# Editing a minibinder against a putative nucleoside-diphosphate sugar epimerase

A tryptophan on a largely hydrophobic helix is the landmark of this site on a putative nucleoside-diphosphate sugar epimerase from Pseudomonadota. Structures and binding outcomes here are all predictions, with no measured affinities behind them.

Target: MFGGTGFLGSRIARHLCSHKFPVRIASRHPDVQLQSVAANVHDERSVANALVGAYGAVNAVSLYRERGGETFHSVHVEAAQIVAAQARRAGVERLVHVSGIGADAASPSLYIRKRGEGERAVRAEFAGAFIVRPAVMFGPDDAFLGTVLKLLRRLPIYPMFGRGRTRLQPAHVEDVAEAVVRIIERAEPHPTVFEFGGPTRYSYEQLLRAIAQQAGLSPRLIPIPFAVWHALAWASEILPGLPLTRNQVELMRIDSVSSPEMSGFAELGISPHSIEEILQGMLSNRR

Starting binder: DDYLEEFYALDFAELDNGYRYFRLPDDEGFTVDLYVYRDGDYYVFDFYWYDDDGNLFFLRVFFPV

This is the structural model for those sequences.
């Protein structure tokens, strides 16, 4: 498993173990507590070594912000192609590639475009590969919800991206991880594409209000034009300052909801948890 | 520097006090004005826009030099 120490990947590994699958974690820094091997998804030889004798492979490696030598192209296209090609050569029977909802090689968003290019590269190397497209994921160690809650508690106002009209369908990370495991277990070779959205589609404004309501807060949401966010992101890429990128701003302009015609949780027998259910548990356990 | 080159694709004016003014395009119908200037150890970005009710909003952001 590639990306097995990440937010989604660690949960996939745990769910695989719960289903009695032996799991090999492939990471750049193999660790003491799990069966793991040294692998760098940019290195064909290390990927090939990690795949020896594997029945299935999951690539959950993802990048949401480019830094240093790691780009969306190198991680989501080139590395994804390497994993798919080496899985094919190793005789892997089931390859699951974690992509994202809305992946589109023609998108104006660099992240979404490279996800779409990555899906095409994976299919070219491994024709029967399963493509998993989760929506925005949430869970206990989720930086997004933690940041939103922190700001809501410290400020009487919340700076909202534009008019808050972008549509989101948040998916619980544990439900997505279970879905990936069930795809590996399936005998059926089709469908090969799954989109995982939670039970509720929100506008961004509605999502912020739902989070605030669970925390017992009533903030004033201030619509800040995307033009302002874009200028700040541009300046932050050149000047020392905010950890904000133009790609992050562009992602907040693009709807991220599952298509009604795509296979999802229901085809795998999963009833997805709502963000309200999970937030209540998270807030009760907050320390 | 490089961020000024990107802004040169927009209408701008240099004001008498050395401030640079930009009218930023927005696809949700906002009209956004930006003033950029240096104040000591900081570049200062002053944003102005109106909501649909005509209320004026102001945001000032400092970037260390």
């Amino acid at each position: 498993m590639f990306g097995g120490t990440g937010f989604l990947g660690s949960r996939i590994a745990r769910h695989l173990c719960s289903h009695k699958f032996p799991v090999r974690i492939a990471s750049r820094h193999p660790d003491v507590q799990l069966q793991s091997v040294a692998a760098n998804v940019h290195d064909e030889r290390s990927v090939a070594n990690a795949l020896v004798g594997a029945y299935g492979a999951v690539n959950a490696v993802s990048l949401y912000r480019e830094r240093g030598g790691e780009t969306f192209h190198s991680v989501h296209v080139e590395a994804a192609q390497i994993v798919a090609a080496q899985a094919r050569r190793a005789g892997v029977e089931r390859l699951v590639h974690v992509s994202g909802i809305g992946a589109d090689a023609a998108s104006p968003s660099l992240y979404i475009r490279k996800r779409g290019e990555g899906e095409r590269a994976v299919r070219a190397e491994f024709a029967g590969a399963f493509i998993v497209r989760p929506a925005v994921m949430f869970g206990p160690d989720d930086a997004f919800l933690g940041t939103v809650l922190k700001l809501l508690r410290r400020l009487p106002i919340y700076p909202m991206f534009g008019r808050g009209r972008t549509r989101l369908q948040p998916a619980h990370v544990e439900d997505v991880a279970e879905a990936v495991v069930r795809i590996i277990e399936r005998a059926e070779p089709h469908p090969t594409v799954f989109e995982f959205g939670g039970p509720t589609r929100y506008s961004y404004e509605q999502l912020l209000r739902a989070i605030a309501q669970q925390a017992g807060l009533s903030p004033r949401l201030i619509p800040i034009p995307f033009a302002v966010w874009h200028a700040l992101a541009w300046a932050s890429e050149i000047l020392p300052g905010l950890p904000l990128t133009r790609n992050q701003v562009e992602l907040m302009r693009i709807d991220s909801v599952s298509s009604p015609e795509m296979s999802g949780f229901a085809e795998l027998g999963i009833s997805p948890h709502s963000i309200e259910e999970i937030l209540q548990g998270m807030l009760s356990n907050r320390r | 520097d490089d961020y000024l080159e990107e802004f040169y694709a927009l209408d701008f004016a240099e004001l008498d006090n050395g401030y640079r003014y930009f009218r930023l395009p927005d696809d949700e119908g906002f009209t956004v004005d930006l003033y950029v200037y240096r104040d000591g150890d900081y570049y200062v970005f002053d944003f102005y826009w109106y909501d649909d009710d005509g209320n004026l909003f102001f945001l000032r952001v400092f970037f260390p030099v």

Residues numbered up to 65 belong to the binder, and higher numbers to the target. The binder initially sets its first helix against Trp234 and its strands along Ile222 to Leu239, while acidic loop residues meet Arg163 and Arg253. Each design is compared with the parent, the best design up to that point.

## 1. Phe30Tyr + Val61Lys

Phe30Tyr + Val61Lys gives a better predicted binder. Loop residue Tyr30 lies against the target's Arg163 and Pro225, as phenylalanine did. On the fourth strand, the longer Lys61 keeps Leu232 and also reaches Leu242, although Trp49 loses its hydrogen bond to the Pro223 backbone. Either edit could be responsible, and both carry forward.

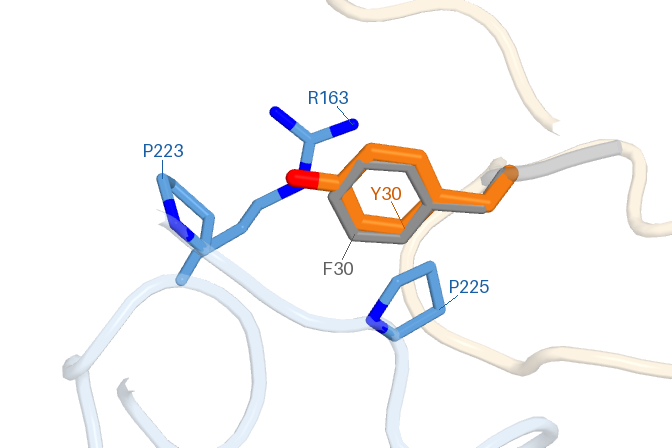
Phe30Tyr with Arg163, Pro223 and Pro225; close-ups show old side chains in gray, new ones in orange and target residues in blue. Dashes in these pictures mark polar contacts in a single prediction; the text goes by what most predictions agree on, which may be fewer bonds.

## 2. Tyr8Glu

Tyr8Glu leaves the prediction essentially unchanged. Tyr8, in the first helix, rests on Ala231 and hydrogen-bonds to its backbone, whereas Glu8 makes no lasting contact. The tyrosine's interactions appear dispensable, and the parent stays.

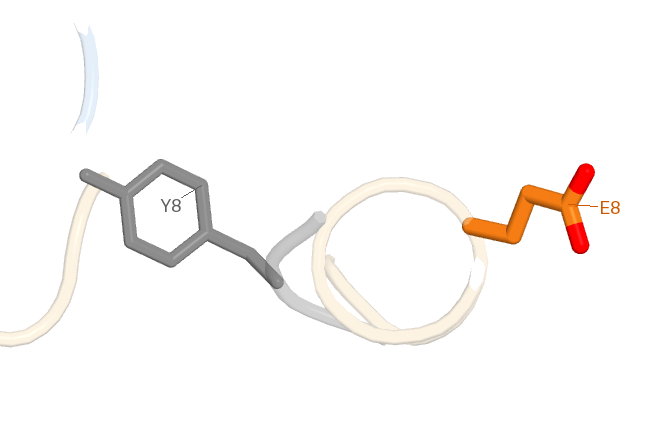
Tyr8Glu, with the old binder overlaid on the new pose and no target residue near enough to draw.

## 3. Phe7Tyr + Pro25Met

With Phe7Tyr + Pro25Met, the modelled interface deteriorates. Phe7 nestles among His230, Ala231, Trp234 and Arg246, but Tyr7 holds none of them, and Tyr3 leaves Ile238. Loop position 25 gives up only a glancing contact with Ala227. A hydroxyl may fit poorly at position 7, though removing the proline could also matter. Neither edit is kept.

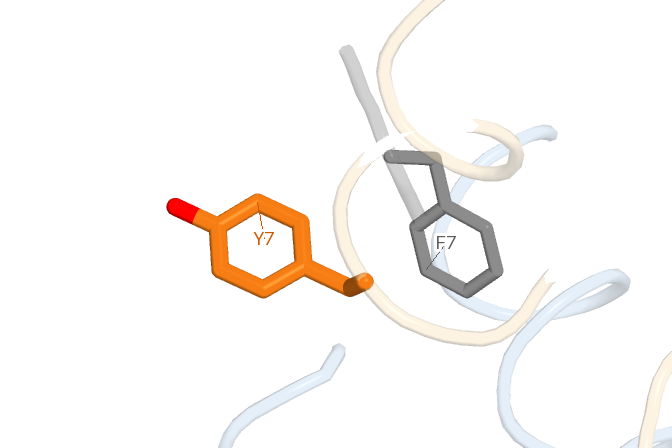
Phe7Tyr, with the old binder overlaid on the new pose and no target residue within drawing range.

## 4. Glu28Arg

Glu28Arg comes out ahead in the prediction and becomes the parent. This loop residue keeps its main-chain hydrogen bond to Arg163 and its contact with Phe226. Its side chain, however, leaves Arg163 and hydrogen-bonds to the backbone of Arg253, despite their like charges. Tyr8, Leu10 and Phe12 gather on Trp234 as Tyr3 leaves Ile238, and better burial of the tryptophan may outweigh the repulsion.

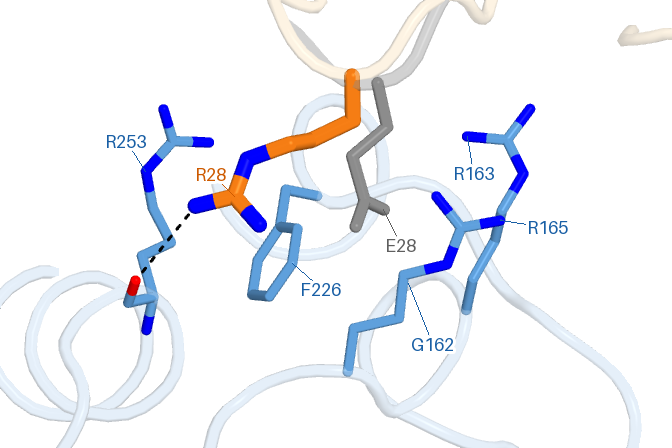
Glu28Arg among Gly162, Arg163, Arg165, Phe226 and Arg253.

## 5. Lys61Val

Reverting with Lys61Val makes no appreciable predicted difference. Valine retains Leu232 and loses Leu242, so the extra reach seems to matter little. This hints that Tyr30 contributed more to the first design, although the background has since changed. Lys61 remains.

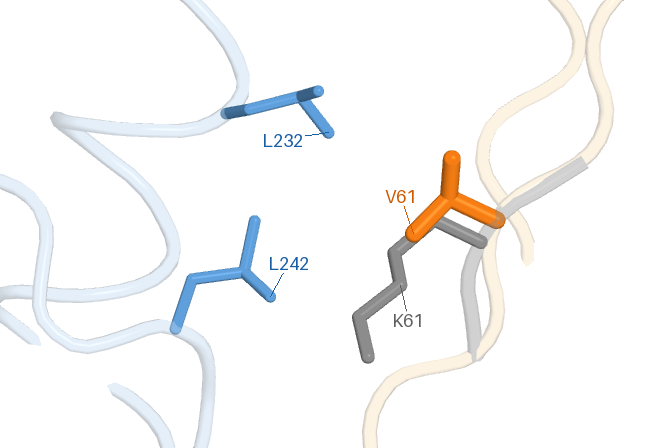
Lys61Val beside Leu232 and Leu242.

## 6. Asp27Asn + Pro64Phe

Asp27Asn + Pro64Phe is a far poorer predicted binder and is discarded. The model cannot place it reliably, leaving only the parent's contacts to interpret. Asparagine lacks the charge for the salt bridge between loop residue Asp27 and Arg253. Pro64 only brushes Leu239 and Pro240, but a bulky ring could disturb that end of the fourth strand.

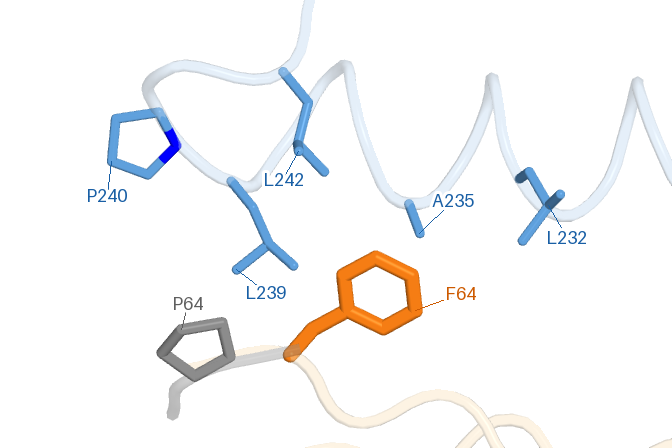
Pro64Phe near Leu232, Ala235, Leu239, Pro240 and Leu242.

## 7. Phe12Val + Pro25Ile + Phe57Trp

Phe12Val + Pro25Ile + Phe57Trp falls far behind in the prediction, with no dependable binding mode. In the parent, which stays, Phe12 of the second helix spans Trp234 and Leu239, a gap valine may be too short to fill. Tryptophan could also crowd the strand contact between position 57 and Ile222, and Pro25 no longer constrains its loop.

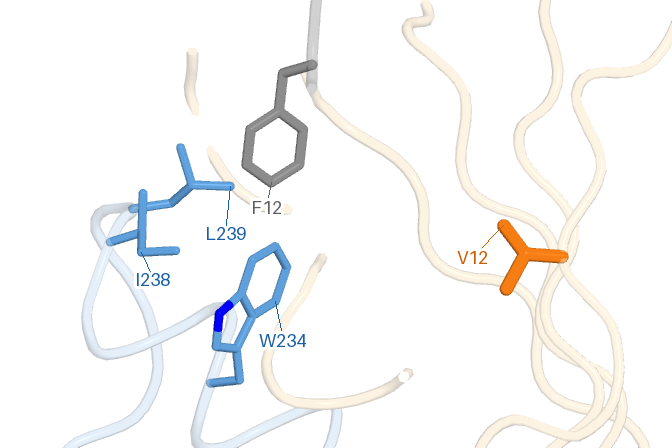
Phe12Val overlaid on the earlier design's pose, with Trp234, Ile238 and Leu239.

## 8. Asp1Pro

Asp1Pro sharply worsens the modelled interface and is dropped. Neither residue steadily touches the target, so direct contacts do not explain the result. The helical region appears to shift: Tyr3 and Leu4 gain His230 and Leu4 reaches Arg246, while Leu10 and Phe12 leave Trp234 and Phe12 also loses Leu239.

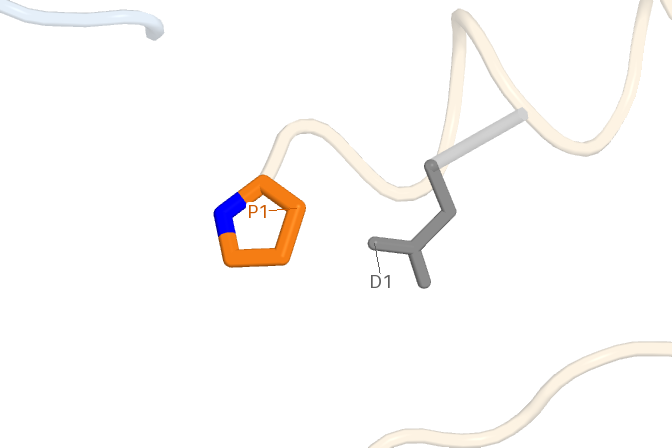
Asp1Pro, with the old binder overlaid on the new pose and no target residue close enough to show.

## 9. Tyr8Glu + Asp16Asn + Arg28Glu

The modelled interface improves with Tyr8Glu + Asp16Asn + Arg28Glu, and all three edits carry forward. Glu8 stays against Trp234 while adding a hydrogen bond to His230 and a salt bridge to Arg246, and Leu4 gains His230. Glu28 recovers its side-chain interactions with Arg163, removing the like-charge pairing with Arg253.

This sequence differs from design 2, where Glu8 was unengaged, only by Asp16Asn in the second helix. Position 16 has no steady target contact in either form, so its influence is presumably indirect.

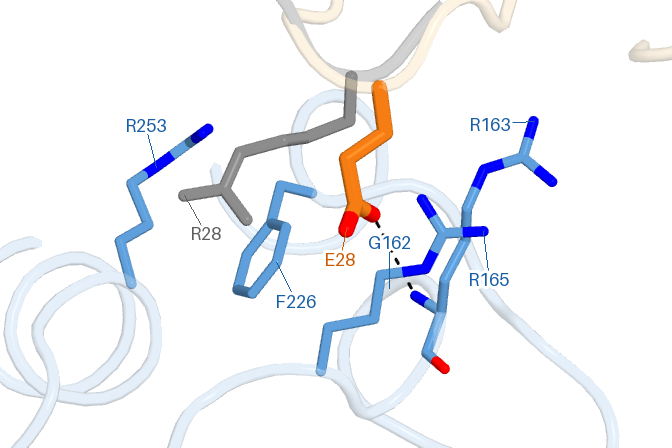
Arg28Glu among Gly162, Arg163, Arg165, Phe226 and Arg253.

## 10. Glu8Lys + Leu10Tyr + Leu34Ser

Glu8Lys + Leu10Tyr + Leu34Ser is a poorer predicted binder, so the parent stands. Lys8 still touches Trp234 but loses the polar links to His230 and Arg246. Loop residue Tyr10 disengages from Trp234, and strand residue Ser34 loses a marginal contact with Ala231. Phe12 releases Trp234 and Leu239, and Leu4 leaves His230. Phe45 picks up Leu239, apparently too little to compensate.

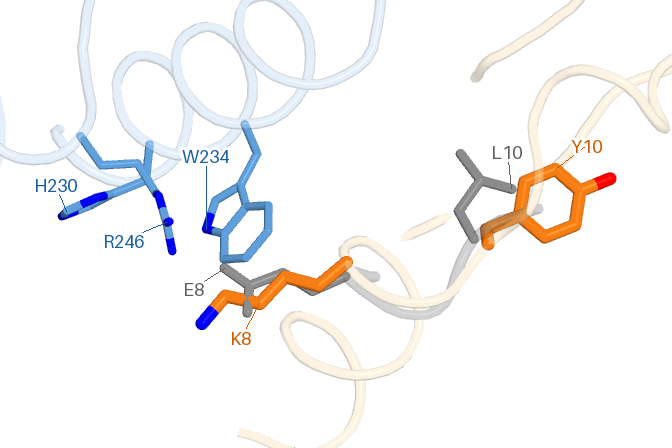
Glu8Lys and Leu10Tyr with His230, Trp234 and Arg246.

## 11. Glu28Lys + Phe47Tyr

Glu28Lys + Phe47Tyr comes out far behind in the prediction and is not retained. Its placement is too uncertain to read. The parent's Phe47, on the third strand, covers Val228, Ala231 and Leu232, a nonpolar patch where a hydroxyl could be costly. Lys28 reverses a charge beside Arg163, but arginine was accommodated there, which casts more suspicion on Tyr47.

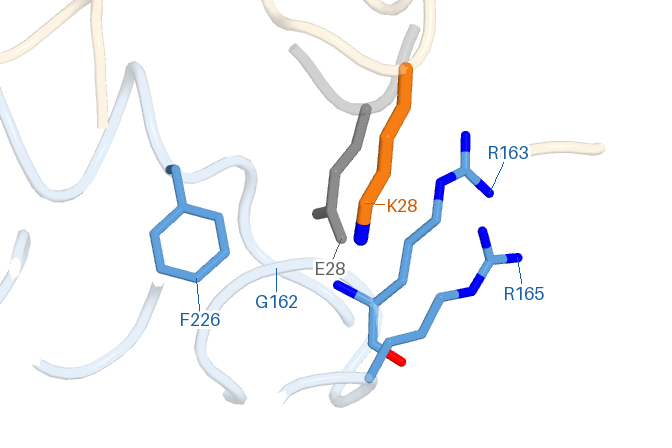
Glu28Lys overlaid on the earlier design's pose, with Gly162, Arg163, Arg165 and Phe226.

## 12. Leu10Val + Phe47Met + Trp49Leu

Predicted binding deteriorates severely with Leu10Val + Phe47Met + Trp49Leu, and no credible complex emerges. The third strand loses both the Phe47 ring and the Trp49 ring that covers Ile224, Pro225 and Val228, while the side chain facing Trp234 from position 10 shortens. All three replacements are hydrophobic, suggesting that size and shape matter too. The parent is retained.

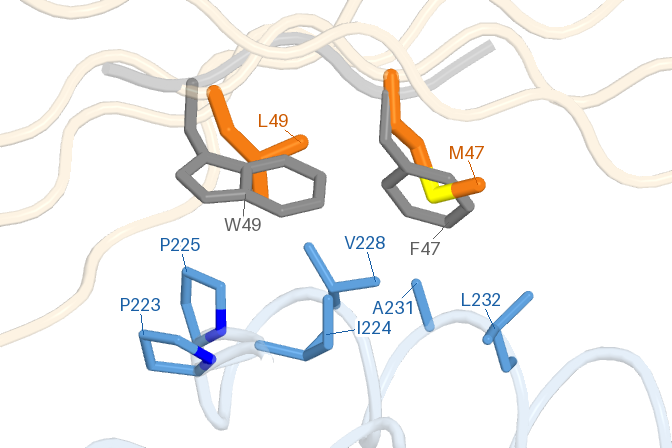
Trp49Leu and Phe47Met against Pro223, Ile224, Pro225, Val228, Ala231 and Leu232.

## 13. Phe45Met + Phe57Tyr

Phe45Met + Phe57Tyr draws level in the prediction and does not replace the parent. On the third strand, flexible Met45 keeps Ala235 and adds Ala231. Tyr57 meets Ile222 as phenylalanine did, while Phe63 loses Leu232. Both edited positions seem to tolerate replacements of similar bulk.

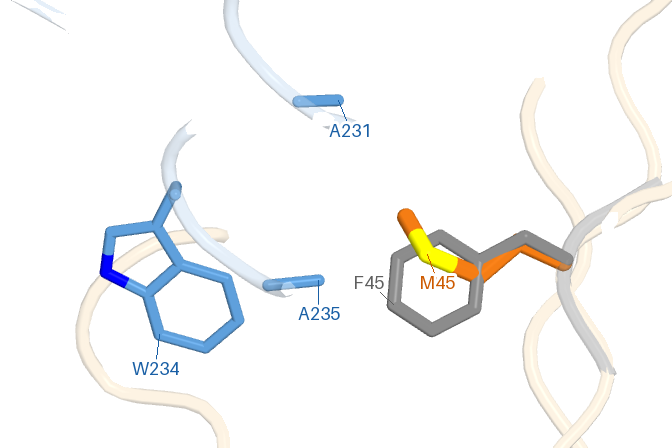
Phe45Met beside Ala231, Trp234 and Ala235.

## 14. Phe12Tyr + Phe45Val

Phe12Tyr + Phe45Val yields a much poorer predicted binder, without a trustworthy pose, and is set aside. Tyr12 brings a hydroxyl to the position enclosed by Trp234, Ile238 and Leu239. Val45 may be too short to cover Ala235 as phenylalanine and methionine do. Their effects cannot be separated.

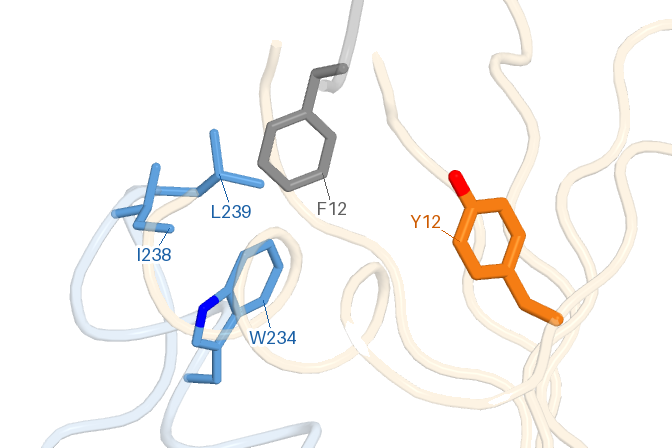
Phe12Tyr overlaid on the earlier design's pose, with Trp234, Ile238 and Leu239.

## 15. Glu28Gly + Tyr43Phe + Phe63Leu

Glu28Gly + Tyr43Phe + Phe63Leu comes out behind in the prediction and is not adopted. Gly28 preserves the main-chain bond to Arg163 but has no side chain to offer it or Phe226. On the strands, Phe43 maintains contact with Leu239, while Leu63 holds Ala235 and Leu239 but loses Leu232 and Gly241. Reduced coverage at positions 28 and 63 is the likelier cause.

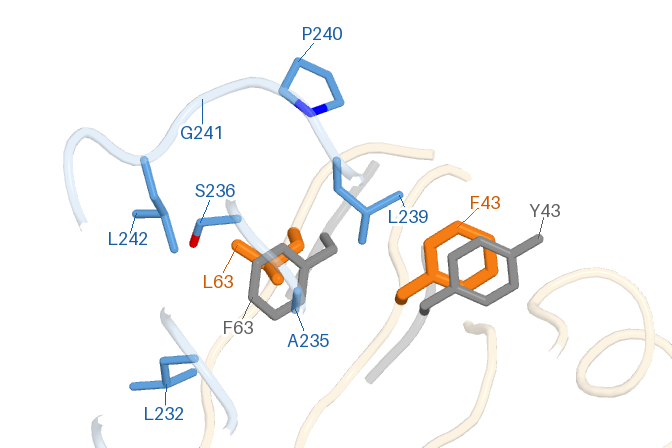
Phe63Leu and Tyr43Phe with Leu232, Ala235, Ser236, Leu239, Pro240, Gly241 and Leu242.

## 16. Leu10His + Phe12Leu + Asp26Tyr

Under Leu10His + Phe12Leu + Asp26Tyr, the modelled interface deteriorates greatly, and the edits are rejected. His10 leaves Trp234, and Leu12 retains only Leu239. Loop residue Tyr26 lies on Pro225, forfeiting the aspartate's hydrogen bonds to the Phe226 and Ala227 backbone. Glu8 loses His230 and Trp234, and Phe7 loses Ala231. New contacts from Leu4 to Ala231 and Phe45 to Trp234 apparently cannot offset these losses.

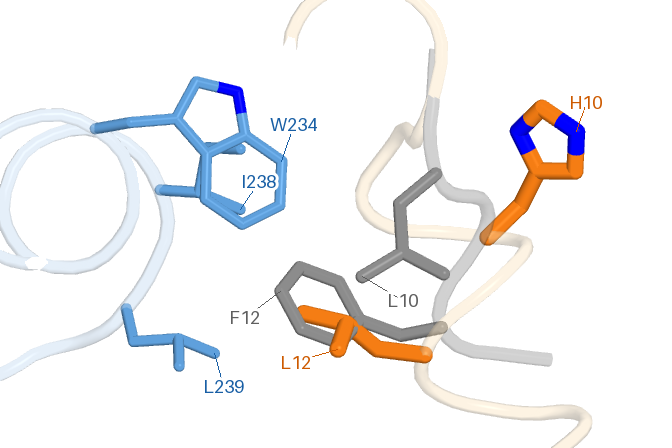
Phe12Leu and Leu10His beside Trp234, Ile238 and Leu239.

## What the predictions favor

Design 9 is the best overall, a far better predicted binder than the start, with a confidently modelled interface. It carries Tyr8Glu + Asp16Asn + Phe30Tyr + Val61Lys.

Final binder: DDYLEEFEALDFAELNNGYRYFRLPDDEGYTVDLYVYRDGDYYVFDFYWYDDDGNLFFLRKFFPV

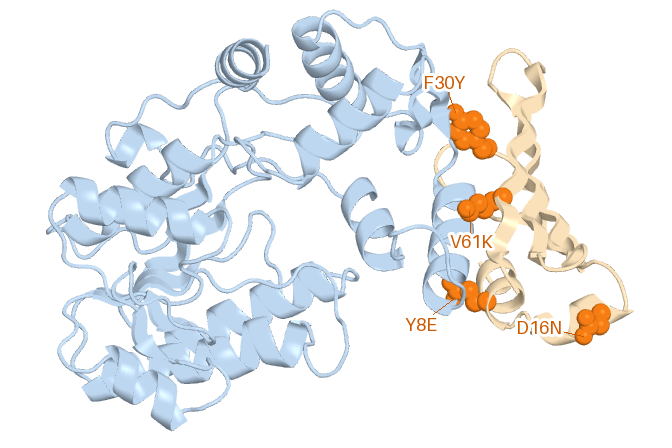
The final complex, with the target pale blue, the binder pale orange and side chains differing from the start as orange spheres.

The predictions favor nonpolar enclosure of the target's Trp234 by the binder's Phe7, Leu10 and Phe12. They also favor broad rings over the neighboring hydrophobic surface: Tyr30 and Trp49 on Pro225, Phe47 on Val228 to Leu232, and Phe63 towards Leu239. Positions 45, 57 and 61 allow some variation.

Acidic side chains suit the rim, with Glu8 at His230 and Arg246, Asp26 at the Phe226 and Ala227 backbone, and Asp27 at Arg253. Position 28 accommodates glutamate or arginine, each making a backbone hydrogen bond and touching Phe226.

The models argue against proline at position 1. More tentatively, because these edits came in combinations, they disfavor hydroxyls on rings 7, 12 and 47, smaller side chains in the hydrophobic center, and removing the acids at positions 26 and 27.